Engineer: The target is a bacterial MPN domain-containing protein, or possibly one domain of it, and the binder is a nanobody.

Target sequence: MDARVGLWYKLLPLFGGGWPVKLVINELDLRKFKRKASRFYPREIYGVLLGKKLKNNTYKIIKIVIPPIREATYDYVIPDYEEIDRIVAQSGLRYIGSIHSHPQAPPTVSSHDYHYWDRDLVVGILSVRKRNVYKVTELKFWRKNACLPIKFKTFRPGEN

Starting nanobody: QVQLQESGGGLEQPGGSLRLSCATSGVTEGIIKTGWYRQAPGKQRELVATFFSSGKTGYADFVEGRFTISRDNAKNTVYLQMNGLRPEDTAVYYCHAVDFNDDTGRFKTYWGQGTQVTVSS

The two are predicted to dock like this:
Amino acid sequence: MDARVGLWYKLLPLFGGGWPVKLVINELDLRKFKRKASRFYPREIYGVLLGKKLKNNTYKIIKIVIPPIREATYDYVIPDYEEIDRIVAQSGLRYIGSIHSHPQAPPTVSSHDYHYWDRDLVVGILSVRKRNVYKVTELKFWRKNACLPIKFKTFRPGEN
Amino acid sequence: QVQLQESGGGLEQPGGSLRLSCATSGVTEGIIKTGWYRQAPGKQRELVATFFSSGKTGYADFVEGRFTISRDNAKNTVYLQMNGLRPEDTAVYYCHAVDFNDDTGRFKTYWGQGTQVTVSS
């Protein structure tokens, strides 16, 4: 286990590694992300999850933003963190985690994804698979070292 | 707050070596990555190398195995060992760190003052 864990290590004594994280996600933004992932197949796309922390370890993802990319290395995509923070500041929301697509790969965490856990409470992984002329998606959200994906629900903005 | 202090730049011959240092001070527990960027006159600032808090490293393609990033945790210092220097490596090199505050959900980016690396043609 990496001793330099960020948010998760600070919470471990209180949650014992077993306390569930719950997500409620803006359905419209999620659909937009899925459409873009399918359009850009087989390229990976990357987005950030902005929202609010609610009671009982529940996080409401209000916005999914695809930020500008500062650098692309062969193994990693490094977003423009200054731009992400500007977006966070302007939105009044907090950064919660990230989401990215896996073209022709399952929606599970790979060794190349592991550095996200230094800052991300949750990592969303959208599998995009081509079946003939159509693309099929499967989405899972993960916490570090979890055996099971996080359960999530969606909400429609403006129906409050 | 986080403060970054670079050192180790200078003038070198092609094929030579330099070692850049970036000492980090202040409240460092939230730092998620540290690294090096460079900027040549008239060009945009570009990534050279990065060290994630997880221990993973990454390099720009132009590095071509010539540079190595490392960290001394006891000294809170990140190093860039630059070997096989070329005239096109001439630039100001900036140390860079990204901090994430898990209470506010905010990122903060810190830049050093820069150190000049010059490789004679």

Where is the site?

Analyst: It spans the target's helical residues Tyr81, Glu82, Asp85, His115 and Asp118, strand residue Tyr95, and loop residues including Tyr76, Ile78 and Arg119. Numbering is sequential along each chain, not by an antibody scheme. All structures and binding effects here are computed, not measured.

Engineer: With the starting nanobody as the template, what does I32N in CDR1 do?

Analyst: It is predicted to bind far worse. Ile32 rests against the target's Tyr81, Asp118 and Arg119, whereas the Asn32 design cannot be placed reliably. A polar amide probably replaces hydrocarbon poorly beside the tyrosine ring.

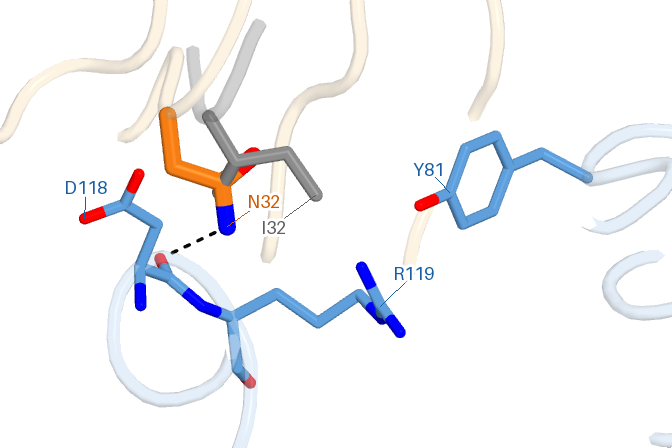
I32N is shown with the old side chain gray, the new one orange, and target Tyr81, Asp118 and Arg119 blue. The close-ups each come from a single predicted structure, whose polar contacts are dashed; the discussion ignores those that don't recur across predictions.

Engineer: What about I32V with T50Q in CDR2?

Analyst: That design comes out far behind in the prediction, with no dependable pose. Valine offers target Tyr81 less surface than isoleucine, and glutamine adds bulk where Thr50 only grazes target Ile78. Either could be responsible.

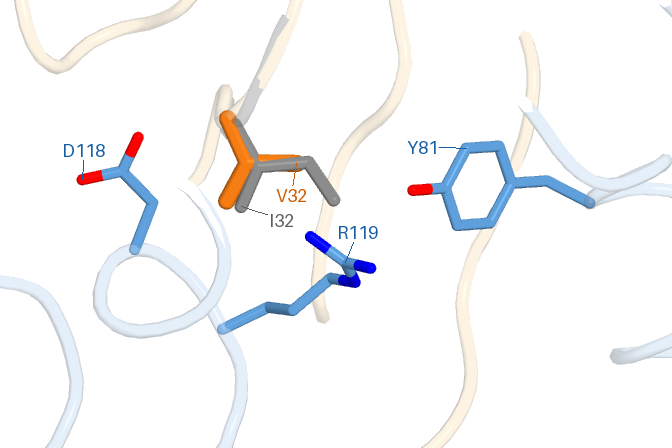
I32V is overlaid on the earlier pose beside target Tyr81, Asp118 and Arg119.

Engineer: And F52L in CDR2 with F100R in CDR3?

Analyst: Predicted affinity is much lower. In the template, Phe52 meets target Tyr76 and His115, while Phe100 lies against target Tyr95 and Arg119. The new contacts are uncertain, but both rings are gone, and Arg100 might repel Arg119.

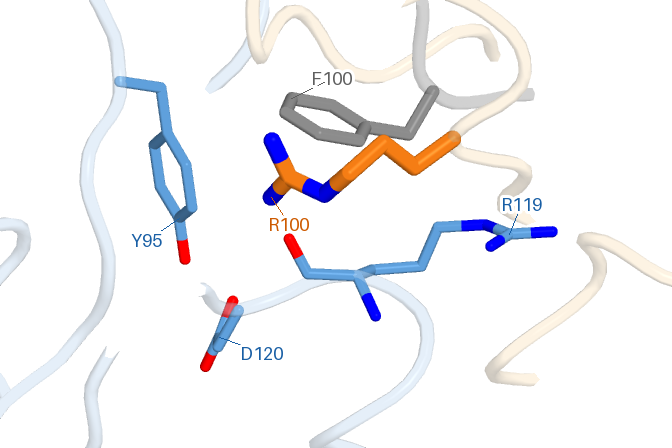
F100R appears with target Tyr95, Arg119 and Asp120.

Engineer: How do T57S and V98F fare together?

Analyst: They are strongly disfavored by the calculation, which finds no convincing placement. Thr57 in CDR2 only brushes target Tyr76, while Val98 in CDR3 sits against target Tyr81. Phenylalanine may crowd that spot, though its effect is not isolated.

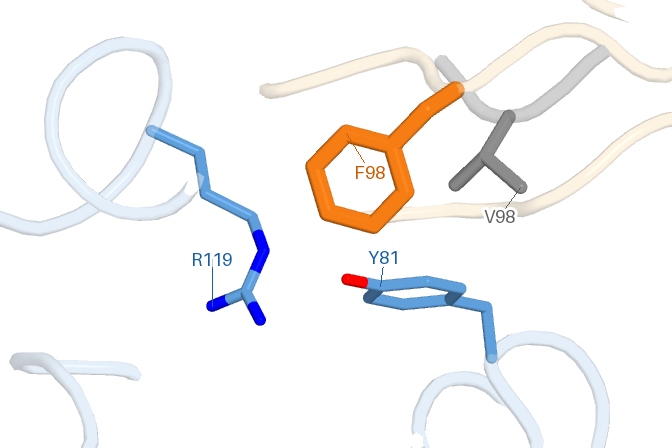
V98F is drawn with target Tyr81 and Arg119.

Engineer: What happens with G105Y and R106N in CDR3?

Analyst: Predicted binding is far worse, and the pose is unresolved. Arg106 forms a salt bridge with target Asp85 that asparagine cannot keep. Gly105 skims target Val88, Arg94 and Tyr95, where a tyrosine may not fit.

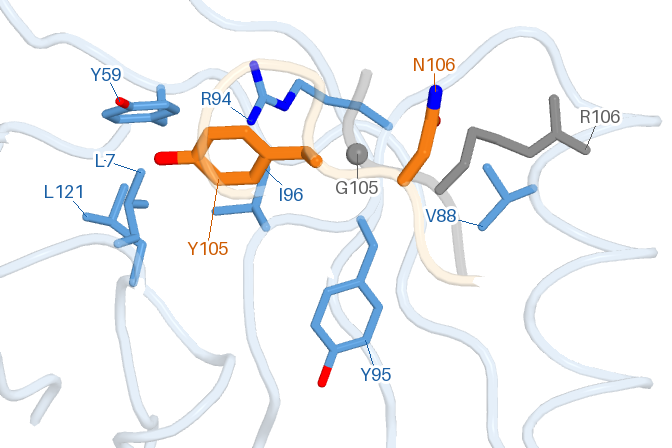
G105Y and R106N are overlaid on the earlier pose near target Val88, Arg94 and Tyr95.

Engineer: And E29D in CDR1 with D102A in CDR3?

Analyst: This design is predicted to bind better and becomes the template. Neither Glu29 nor Asp29 holds a steady target contact, and Ala102 lacks the backbone hydrogen bond between Asp102 and target Arg94. The contacts do not explain the gain.

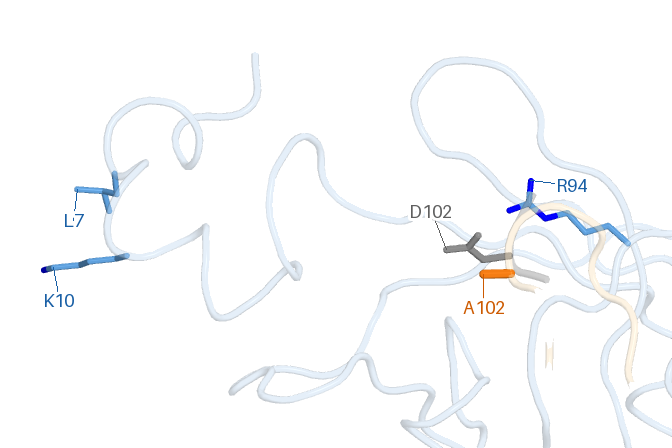
D102A is shown with target Leu7, Lys10 and Arg94.

Engineer: What do K33D and V98K do?

Analyst: They are predicted to be highly deleterious, leaving no trustworthy pose. Lys33 in CDR1 leans on target Ile78 and Tyr81, and Val98 also meets Tyr81. A short acid at 33 or a new charge at 98 may suit this largely nonpolar patch poorly.

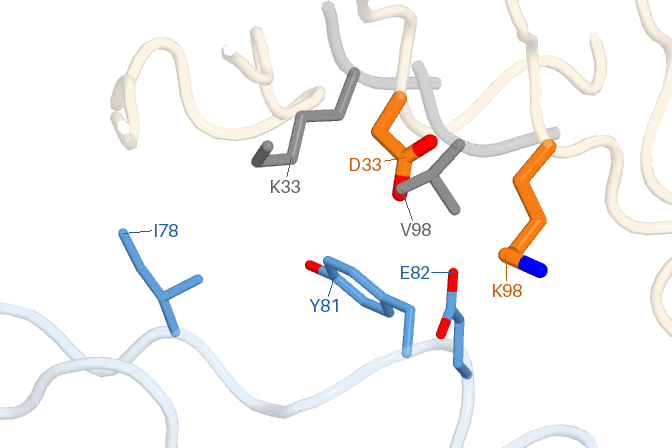
V98K and K33D appear with target Ile78, Tyr81 and Glu82.

Engineer: What about I32F with D99G in CDR3?

Analyst: The pair comes out ahead in the prediction and joins the template. Phe32 keeps isoleucine's target partners, Tyr81, Asp118 and Arg119, and its ring may cover them more fully. Position 99 has no lasting target contact either way, but glycine could alter the loop, so neither substitution gets sole credit. Elsewhere, framework Tyr37 gains packing and a hydrogen bond with target Glu71, while binder Phe52 loses contact with target Ile78.

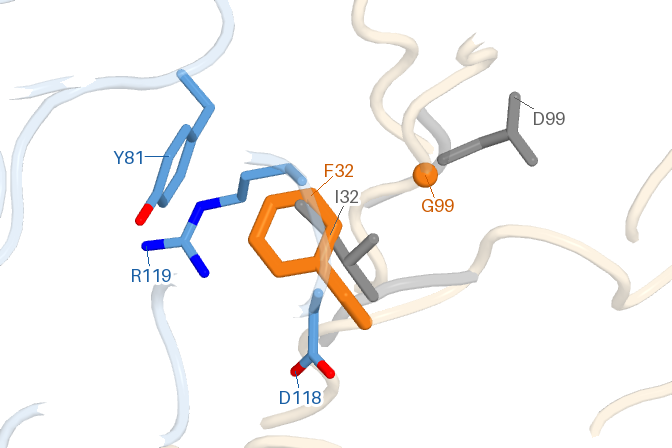
I32F and D99G are drawn with target Tyr81, Asp118 and Arg119.

Engineer: And F100D with T109R in CDR3?

Analyst: Predicted affinity is far lower, with no reliable pose. Aspartate removes the ring lying against target Tyr95 and Arg119, and arginine is much longer than the threonine touching target Glu82. The new charges look complementary to the target's, but apparently cannot make up for the altered fit.

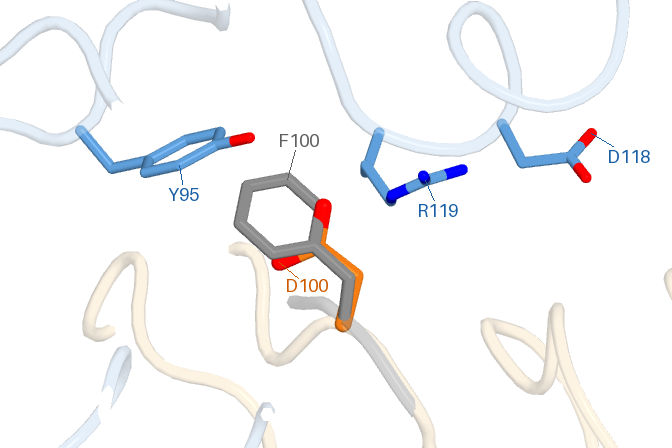
F100D is overlaid on the earlier pose beside target Tyr95, Asp118 and Arg119.

Engineer: How does F32L with F107Q fare?

Analyst: The calculation strongly disfavors it and cannot settle on a placement. Phe107 in CDR3 nestles among target Tyr81, Ile84, Asp85, Tyr95 and Arg119, with a backbone hydrogen bond to Asp85. Polar glutamine probably fills that space poorly, though losing the Phe32 ring beside Tyr81 may also matter.

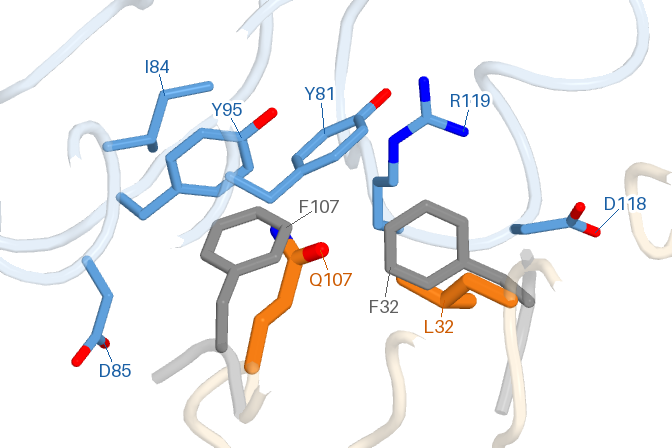
F107Q and F32L are overlaid on the earlier pose near target Tyr81, Ile84, Asp85, Tyr95 and Arg119.

Engineer: What about F107V with T109L?

Analyst: That design is predicted to bind much worse, in a different pose. Val107 leaves phenylalanine's partners for target Val88, Ala89 and Trp117, and position 109 moves from target Glu82 to Asp85, Arg86 and Ala89. The Phe107 ring may anchor the template's orientation, although it is not replaced alone.

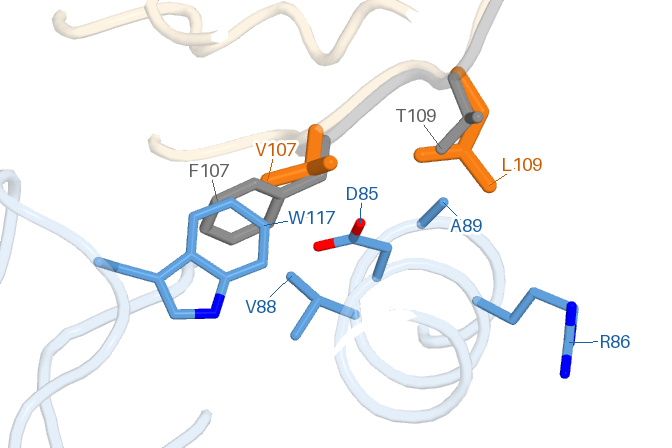
F107V and T109L appear with target Asp85, Arg86, Val88, Ala89 and Trp117, the old binder laid onto the new pose.

Engineer: What does G58P in CDR2 do?

Analyst: It is predicted to be beneficial and is carried into the template. Gly58 only grazes target Thr73 and Tyr76, whereas Pro58 sits against target Tyr76 and Ile78. Its ring probably supplies nonpolar surface that glycine lacks, and may also stiffen the backbone.

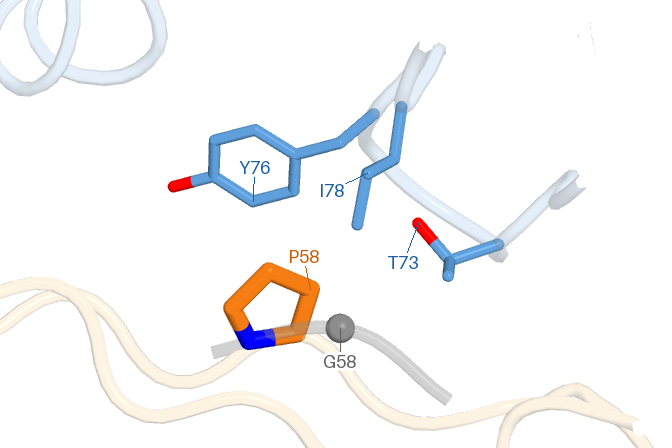
G58P is shown with target Thr73, Tyr76 and Ile78.

Engineer: And N101D with D103E in CDR3?

Analyst: The design comes out behind in the prediction. Neither position engages the target steadily before or after, and binder Thr109 even gains contact with target Tyr81, so the contacts leave this loss unexplained.

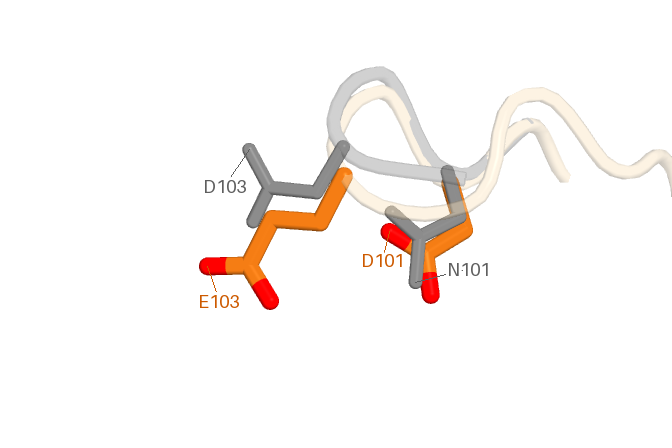
N101D and D103E are shown with no target residue close enough to draw.

Engineer: What about T34M in CDR1?

Analyst: Predicted affinity is much lower. Neither threonine nor methionine has a stable target contact here, yet the pose shifts. The longer side chain might disturb the nanobody's own packing and displace neighboring interface residues.

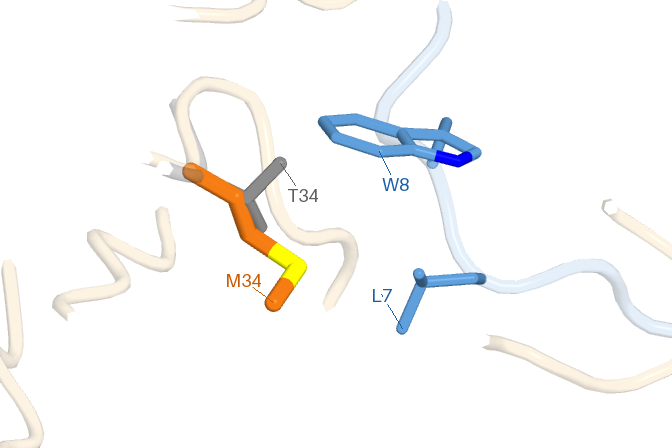
T34M appears with target Leu7 and Trp8, the old binder laid onto the new pose.

Engineer: How do F52Y and Y59F in CDR2 fare?

Analyst: They are predicted to bind worse. In this template Phe52 touches target Ile78 and His115, but Tyr52 keeps only His115. Phe59 also loses tyrosine's faint contact with target Thr73. A hydroxyl may be unwelcome near Ile78, though either substitution could contribute.

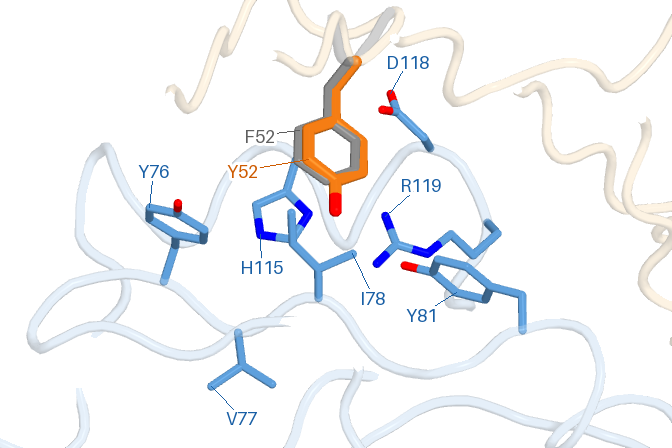
F52Y is drawn with target residues including Tyr76, Ile78 and His115.

Engineer: And K33L with K108R in CDR3?

Analyst: Together they are predicted to be about neutral, so the template stays. Leu33 only brushes target Tyr81, against which Lys33 rests, and position 108 makes no steady target contact in either form. Framework Tyr37 gains contact with target Arg70.

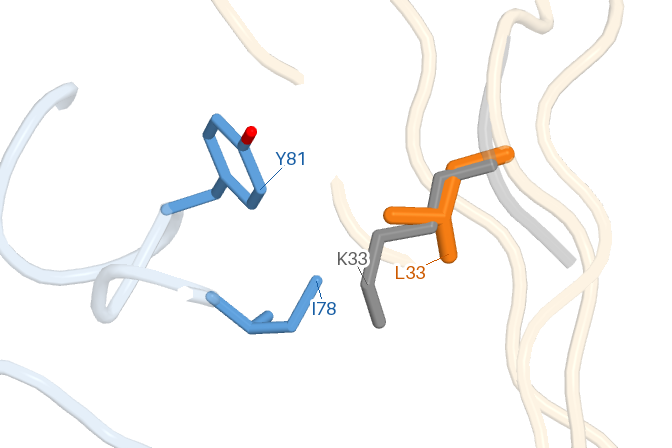
K33L is shown with target Ile78 and Tyr81.

Engineer: Which design is best overall?

Analyst: The one carrying E29D, I32F, G58P, D99G and D102A. It is predicted to bind far better than the starting nanobody, with a confidently modeled interface.

Its sequence: QVQLQESGGGLEQPGGSLRLSCATSGVTDGIFKTGWYRQAPGKQRELVATFFSSGKTPYADFVEGRFTISRDNAKNTVYLQMNGLRPEDTAVYYCHAVGFNADTGRFKTYWGQGTQVTVSS

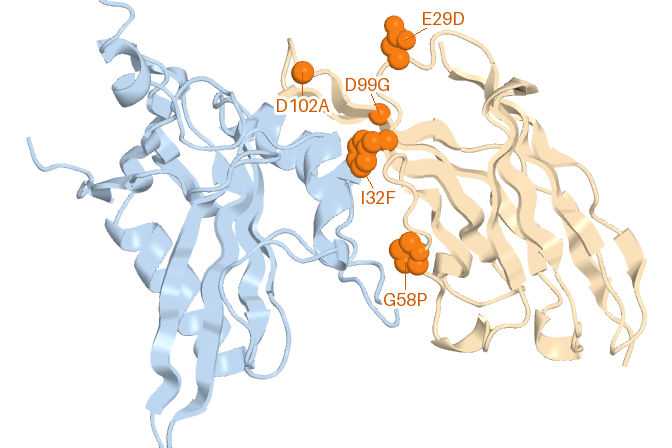
The whole complex shows the target in pale blue and the binder in pale orange, with side chains that differ from the start as orange spheres.

Engineer: What does this target want from a binder?

Analyst: The predictions favor aromatic and nonpolar packing around target Tyr81, Tyr95 and Arg119, supplied by binder Phe32, Phe100 and Phe107 alongside compact Val98. Toward target Tyr76, Ile78 and His115, they favor binder Pro58 and Phe52. Polar contacts complete the modeled interface: binder Ser53 and Ser54 hydrogen-bond with target Asp118, and binder Arg106 pairs with target Asp85.

They disfavor designs that trade those phenylalanines for smaller or polar side chains, enlarge binder positions 34 or 98, or remove the salt bridge. Much of that evidence comes from paired substitutions, so the clearest predicted preferences are proline over glycine at 58, isoleucine over asparagine at 32, and threonine over methionine at 34.